Q: What surface of the target does this binder cover?

A: The target is the bacterial endoribonuclease YbeY. The binder, a nanobody, covers a helical stretch and neighbouring strands and loops, where aromatic and aliphatic side chains lie among charged ones. All structures and binding effects here are predictions, not measurements, and may be mistaken.

Q: Here are the sequences, numbered sequentially along each chain rather than by an antibody scheme.

Target: MNTGKFNRVNFEINKLTPDKTSVVFLKKIAENTVKIIKLKGFNEISIAIVCNTRMKNLNRKYRGKNETTDVLAFDYGEIFICLPQAKRQAKKIKHSLKKELAILLIHGILHLAGYNDRTKSGYNKMVKLQEDLCQRTI

Starting nanobody: QVQLQESGGGLVQAGGSLRLSCKASGITFSTYWMTWYRQAPGKERELVALINDKGGTDTVDSVKGRFTISRDNVQNTVYLEMNNLKPEDTAVYYCNAFNLYTGGDYWGQGTQVTVSS

Predicted starting complex, target first:
């Protein structure tokens, strides 16, 4: 066990809907993110790439919102990313799907680490950290 | 036919404990996410706790530390251990089974929990 350097987290990435982004790339982003932020309390983190219908169902049933969303994170260490929403956001912001998926994955990990975006201050802090992490890991 | 049958509700004094059970039949239980919801009179149904197919749990803040969800895949049963009960926990508690991959979505008929002050 490497004490004092970083937390060892096993990542499982499941593509429940196909896309061209490398699982190896996404895993590397996740590994670097947890290392940099020194995430604690997780032995495994699961990431699932899902379609609109599956995300809408998750959001409705477990967040009380009858709409799709881009990312959901559950405190036990599971992150769901909506591929179609990521595609729409990537197009709107004018960057690659690969970059958008990395950003959403980072965002999900920050939620597991206890960051929240419900306040303006918390949102701004998360966005700045996401940008820093994206530059350092992509 | 799919059936979810809740039990274990009843009347209890504040500070007391109850254990709810929900027995499932007609599904491959181990592949389902199991959730407890509750609905108080005049309020919308709200999520209380979930346990996914791999045993990961999530609990709403208002009951965190007091309620514990668990599952027994041999008995096809999900449980809600409710401790330190408060009058605001008074509600009908519903069991839900949801399969993320197939979309199967089933509800029990509910069990009443009443907490007297």
């Amino acid at each position: 066990m490497n004490t004092g350097k970083f937390n060892r987290v096993n990542f499982e990435i499941n593509k429940l809907t196909p896309d061209k982004t490398s699982v190896v790339f996404l895993k590397k982003i996740a590994e670097n993110t947890v290392k940099i932020i020194k995430l604690k309390g997780f032995n495994e983190i699961s990431i699932a790439i899902v379609c609109n219908t599956r995300m809408k169902n998750l959001n409705r049933k477990y967040r009380g919102k009858n709409e799709t969303t881009d990312v959901l994170a559950f405190d036990y260490g599971e992150i769901f990313i909506c591929l179609p929403q990521a595609k729409r956001q990537a197009k709107k912001i004018k960057h690659s799907l690969k970059k958008e998926l990395a950003i959403l994955l980072i965002h999900g990990i920050l939620h597991l680490a206890g960051y929240n975006d419900r306040t303006k201050s918390g949102y701004n802090k998360m966005v700045k950290l996401q940008e820093d992490l994206c530059q350092r890991t992509i | 036919q799919v059936q979810l049958q809740e039990s274990g509700g009843g009347l209890v004094q504040a500070g007391g404990s109850l254990r709810l059970s929900c027995k499932a039949s007609g599904i491959t239980f181990s592949t389902y996410w199991m959730t407890w919801y509750r609905q108080a009179p005049g309020k919308e149904r709200e999520l209380v706790a979930l346990i996914n197919d791999k045993g990961g749990t999530d609990t709403v803040d208002s009951v965190k530390g007091r309620f514990t969800i668990s599952r027994d895949n041999v008995q096809n049963t999900v449980y809600l251990e409710m401790n330190n009960l408060k009058p605001e926990d008074t509600a009908v508690y519903y069991c839900n089974a949801f399969n993320l991959y197939t979309g199967g979505d089933y509800w029990g008929q509910g069990t009443q929990v009443t907490v007297s002050s």

The parent is always the best design so far. Is changing the binder's Leu50 to Arg and Phe98 to Tyr likely to strengthen binding?

A: No, it probably weakens it greatly. In the parent, Leu50 in CDR2 rests against target Tyr62 and Phe74, and Phe98 in CDR3 against target Asn57 and Lys61. The variant cannot be placed reliably, and neither change can be blamed alone.

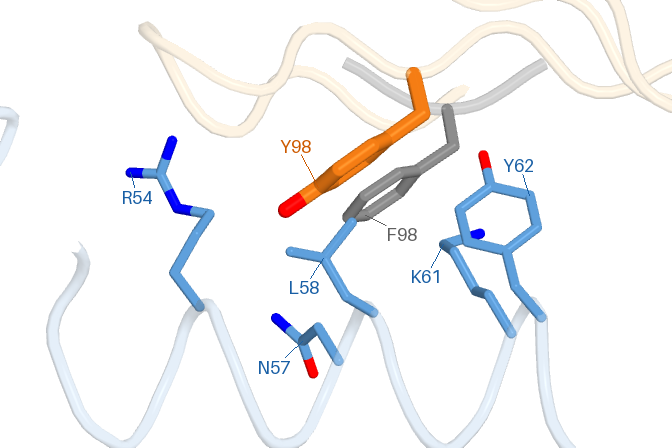
Phe98 to Tyr near target Asn57, Lys61 and Tyr62, with the old side chain gray, the new one orange and target residues blue. In every panel, a dashed line is a polar contact in that particular model; the text goes by what most predictions agree on, which may be fewer bonds.

Q: Say whether Asn52 to Arg raises binding.

A: It doesn't; predicted binding falls sharply. This CDR2 asparagine hydrogen-bonds to target Tyr76 and Glu78. Arginine could in principle pair with the glutamate but may be too long here, though there is no dependable structure to check.

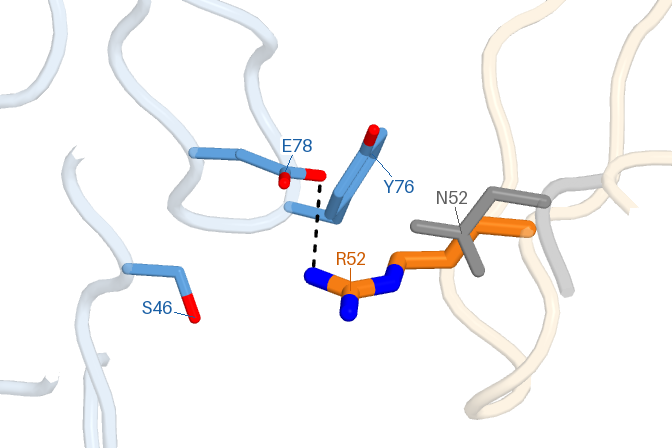
Asn52 to Arg, with target Ser46, Tyr76 and Glu78.

Q: Is Leu50 to Val deleterious to binding?

A: Yes, it is predicted to be. The variant's placement is uncertain, but the shorter valine may fail to reach target Tyr62 and Phe74 as leucine does.

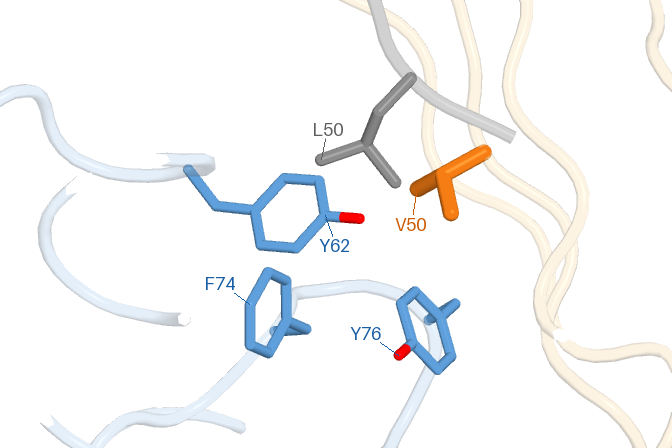
Leu50 to Val beside target Tyr62, Phe74 and Tyr76.

Q: Is binding diminished in the variant with Leu50 to Arg and Asp58 to Thr?

A: Yes, modelled binding is diminished. Threonine removes a CDR2 negative charge near target Asp75, while arginine puts a charge where leucine meets aromatic rings. That cost may outweigh any relief, but the changes come together and the new contacts are unresolved.

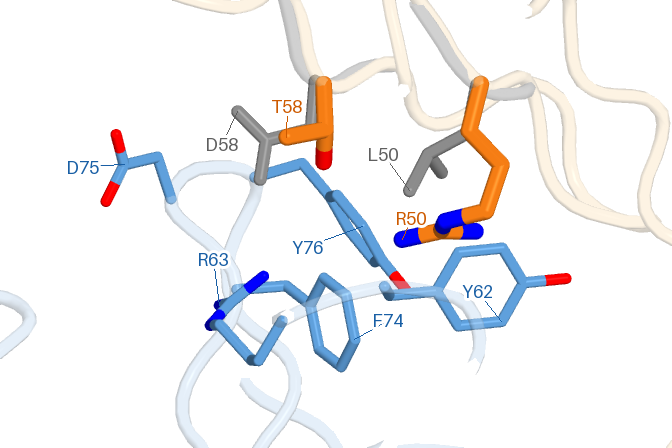
Leu50 to Arg and Asp58 to Thr, overlaid on the parent's pose, with target Tyr62, Phe74 and Asp75.

Q: Claim: the Phe98 to Leu variant and the parent bind about equally. True or false?

A: False; the variant is expected to bind far worse. No trustworthy arrangement emerges, but leucine plausibly cannot replace the broad ring lying against Asn57 and Lys61 on the target's helix.

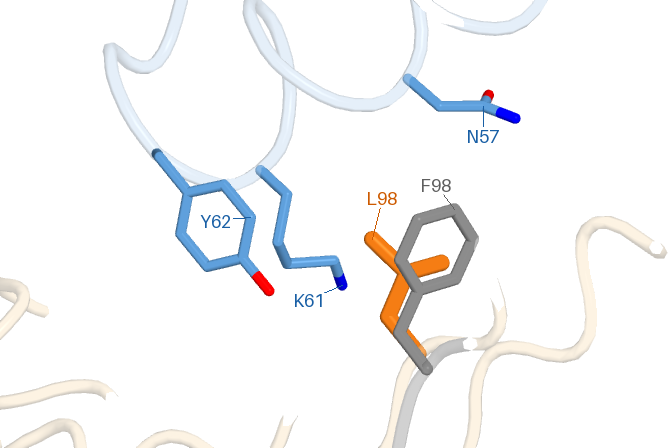
Phe98 to Leu, with target Asn57, Lys61 and Tyr62.

Q: Is Asn96 to Glu likely to strengthen binding?

A: No, it probably weakens it severely. Asn96 in CDR3 hydrogen-bonds to target Lys61. Glutamate looks like a natural partner for lysine, and without a reliable structure the loss is unexplained.

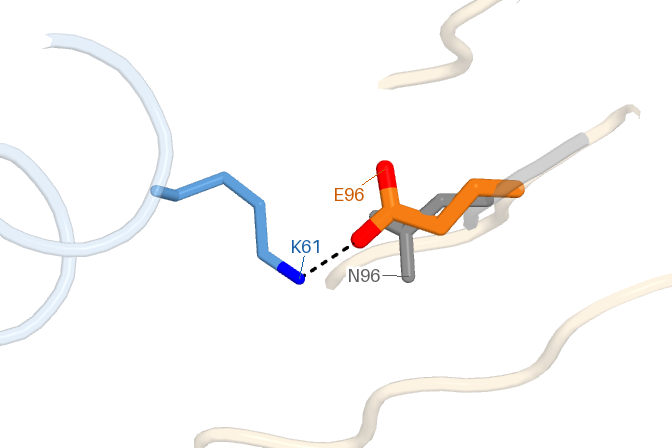
Asn96 to Glu beside target Lys61.

Q: Say whether Leu50 to Phe raises binding.

A: It does in the predictions, and this variant becomes the parent. Phenylalanine keeps target Tyr62 and Phe74 and also reaches Tyr76, suggesting that it fills this aromatic patch better. Elsewhere, binder Lys54 gains a salt bridge to target Glu12, while binder Trp33 and Thr35 lose contact with target Phe74 and Tyr62, respectively.

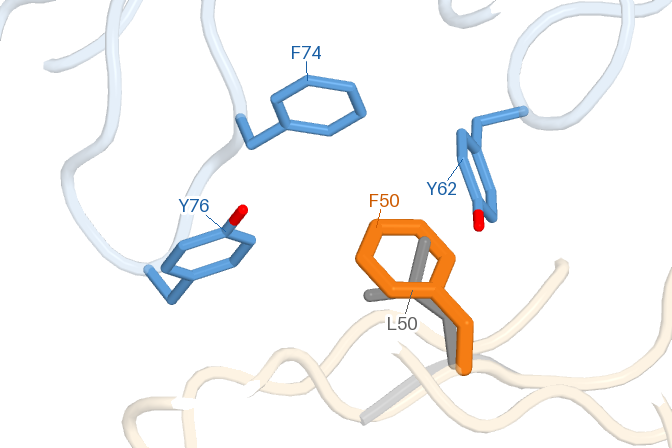
Leu50 to Phe, with target Tyr62, Phe74 and Tyr76.

Q: Is Thr57 to Ile together with Thr102 to Ser deleterious?

A: No; the pair is computed to be advantageous, and both carry forward. Binder position 57 in CDR2 only grazes target Tyr76 before and after, and position 102 in CDR3 has no lasting contact either way. The contacts explain neither the gain nor which change supplies it.

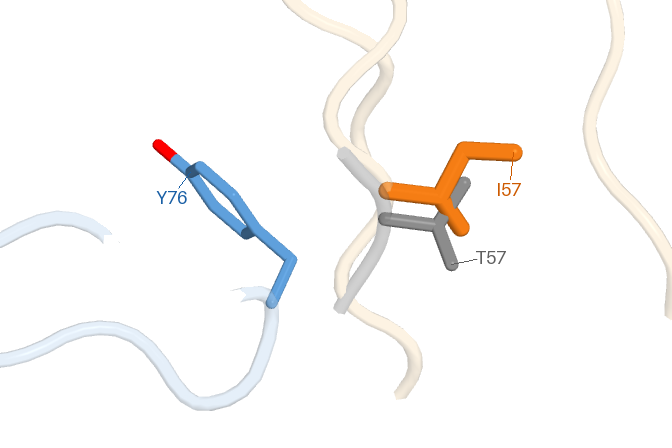
Thr57 to Ile near target Tyr76.

Q: Is binding diminished in the Asp58 to Val variant?

A: No; predicted binding is enhanced, and valine is kept. The aspartate sits near the like charge of target Asp75, whereas valine nestles against target Phe74 and Tyr76. Trading repulsion for nonpolar contact probably helps, even though binder Leu47 loses touch with target Tyr62.

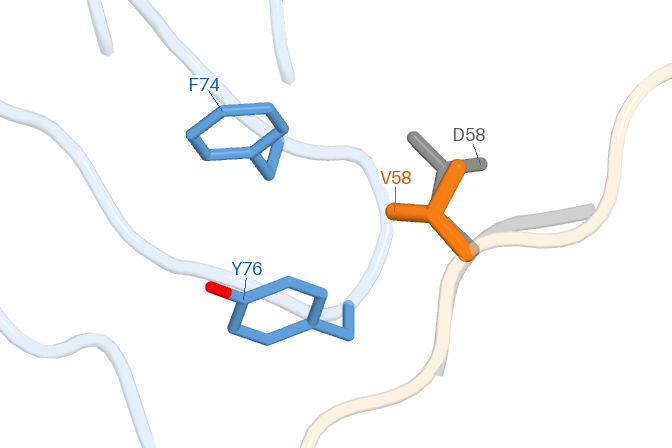
Asp58 to Val, with target Phe74 and Tyr76.

Q: Claim: the variant with Val58 to Trp and Asp105 to Tyr binds about as well as the parent. True or false?

A: False; it is modelled to bind far worse, with no settled placement. Tryptophan may crowd target Phe74 and Tyr76, and tyrosine cannot keep the salt bridge from CDR3's Asp105 to target Lys61. Either or both could be responsible.

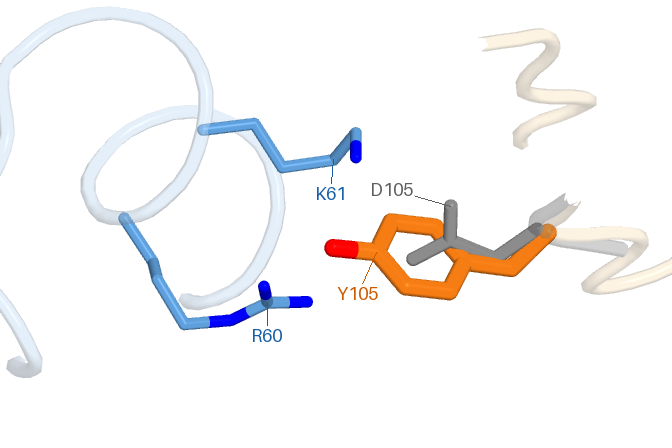
Asp105 to Tyr, overlaid on the parent's pose, with target Arg60 and Lys61.

Q: Is Leu100 to Lys likely to strengthen binding?

A: No, it probably weakens it. This CDR3 leucine lies against target Arg54, Leu58 and Phe80. Lysine keeps the Phe80 contact and a backbone hydrogen bond to Arg54, and adds a salt bridge to target Glu78, but gives up the other packing. Binder Val58 and Phe98 also part from target Phe74 and Asn57, respectively. The new charge pair apparently cannot repay those losses.

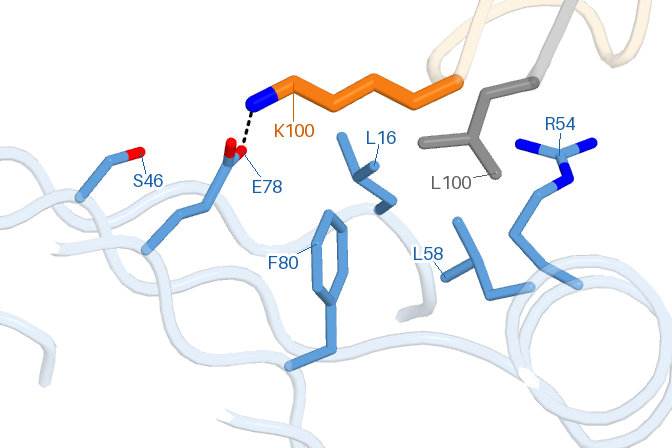
Leu100 to Lys among target Arg54, Leu58, Glu78 and Phe80.

Q: Say whether Asn52 to Ser raises binding.

A: It doesn't; it lowers computed binding. Serine only brushes target Tyr76 and Glu78, seemingly too short for asparagine's hydrogen bonds. Binder Lys54 gains a salt bridge to that glutamate and binder Leu47 returns to target Tyr62, but these appear insufficient.

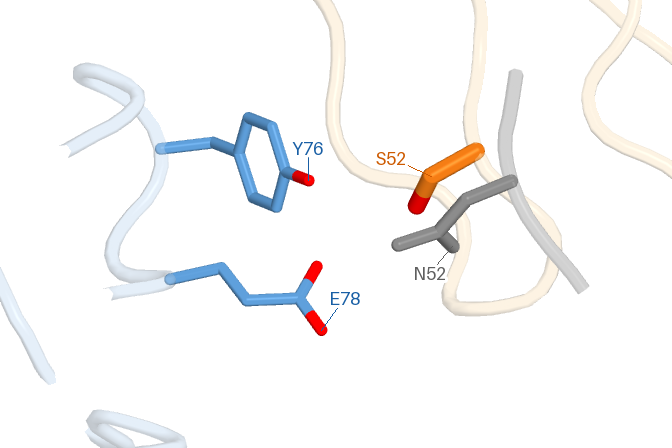
Asn52 to Ser beside target Tyr76 and Glu78.

Q: Is changing Phe50 back to Leu deleterious?

A: Yes, strongly so in the predictions. Leucine holds target Tyr62 but loses Phe74 and Tyr76, and binder Asn52 loses its hydrogen bond to target Glu78. Binder Leu47 regains target Tyr62, and binder Asp105 adds a salt bridge to target Arg60 and packing against Lys61, without making up the difference. The ring may also steady its neighbours in CDR2.

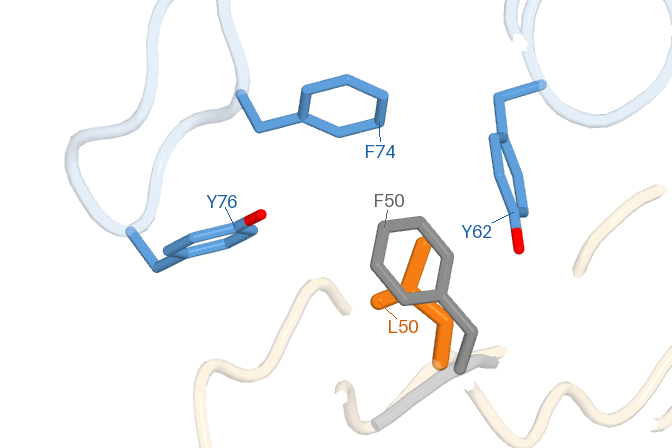
Phe50 to Leu, with target Tyr62, Phe74 and Tyr76.

Q: On the current parent, is binding diminished by Asn96 to Glu?

A: Yes, it is expected to be diminished. The hydrogen bond to target Lys61 becomes a salt bridge and binder Leu47 meets target Tyr62, but binder Tyr101 loses its backbone hydrogen bond to target Arg54. The longer, charged side chain may unsettle CDR3, which would fit its setback on both parents.

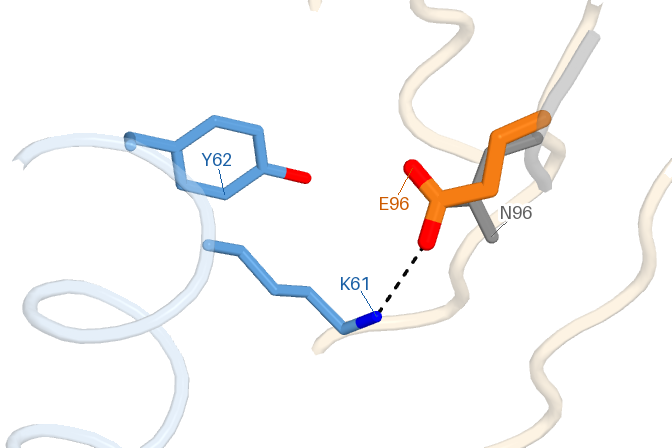
Asn96 to Glu, with target Lys61 and Tyr62.

Q: Claim: the variant with Ile57 to Ala and Tyr101 to Phe matches the parent in binding. True or false?

A: False; it is predicted to bind worse. Binder position 57 still only skims target Tyr76. Phe101 keeps tyrosine's contact with target Leu16 but lacks the backbone hydrogen bond to target Arg54, while binder Leu47 regains target Tyr62. The missing bond may matter, but neither change is isolated.

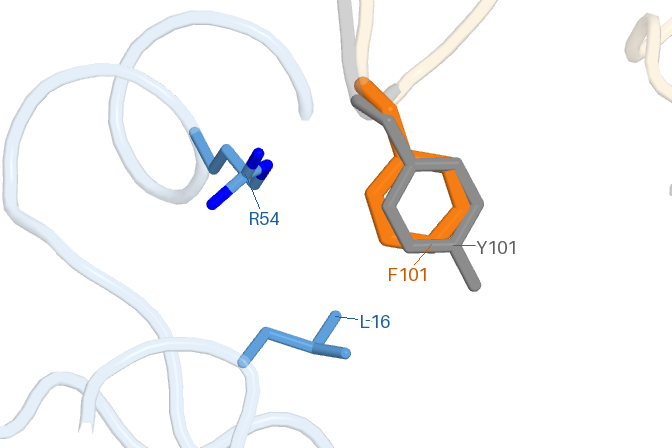
Tyr101 to Phe near target Leu16 and Arg54.

Q: Which design comes out best overall?

A: The one carrying Leu50 to Phe, Thr57 to Ile, Asp58 to Val and Thr102 to Ser. It is predicted to bind far better than the start, with a confidently modelled interface.

Its sequence: QVQLQESGGGLVQAGGSLRLSCKASGITFSTYWMTWYRQAPGKERELVAFINDKGGIVTVDSVKGRFTISRDNVQNTVYLEMNNLKPEDTAVYYCNAFNLYSGGDYWGQGTQVTVSS

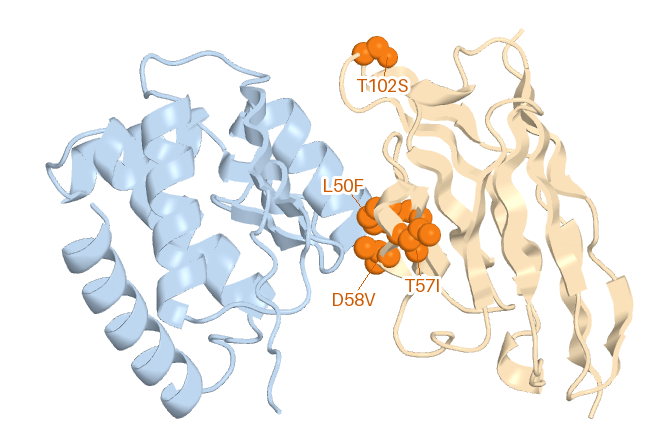
The final complex, with the target pale blue, the binder pale orange and side chains that differ from the start as orange spheres.

Q: What does this target want from a binder?

A: The predictions favor well-fitted nonpolar side chains on the target's Tyr62, Phe74 and Tyr76 patch: phenylalanine at binder position 50 and valine at 58. They prefer binder Asn52 for hydrogen bonding to target Tyr76 and Glu78, Asn96 and aromatic Phe98 beside target Lys61, and Leu100 against target Arg54, Leu58 and Phe80.

The binder's Trp33 adds packing, Tyr37 and Asp105 hold target Lys61, and Tyr101 meets target Leu16 and Arg54, though none is varied alone. Binder Ile57 and Ser102 are supported only as a pair.

The predictions argue against smaller aliphatic residues at binder positions 50 and 98, serine or arginine at 52, glutamate at 96 and lysine at 100. On this surface, a new salt bridge appears to be a poor trade for existing packing or hydrogen bonds.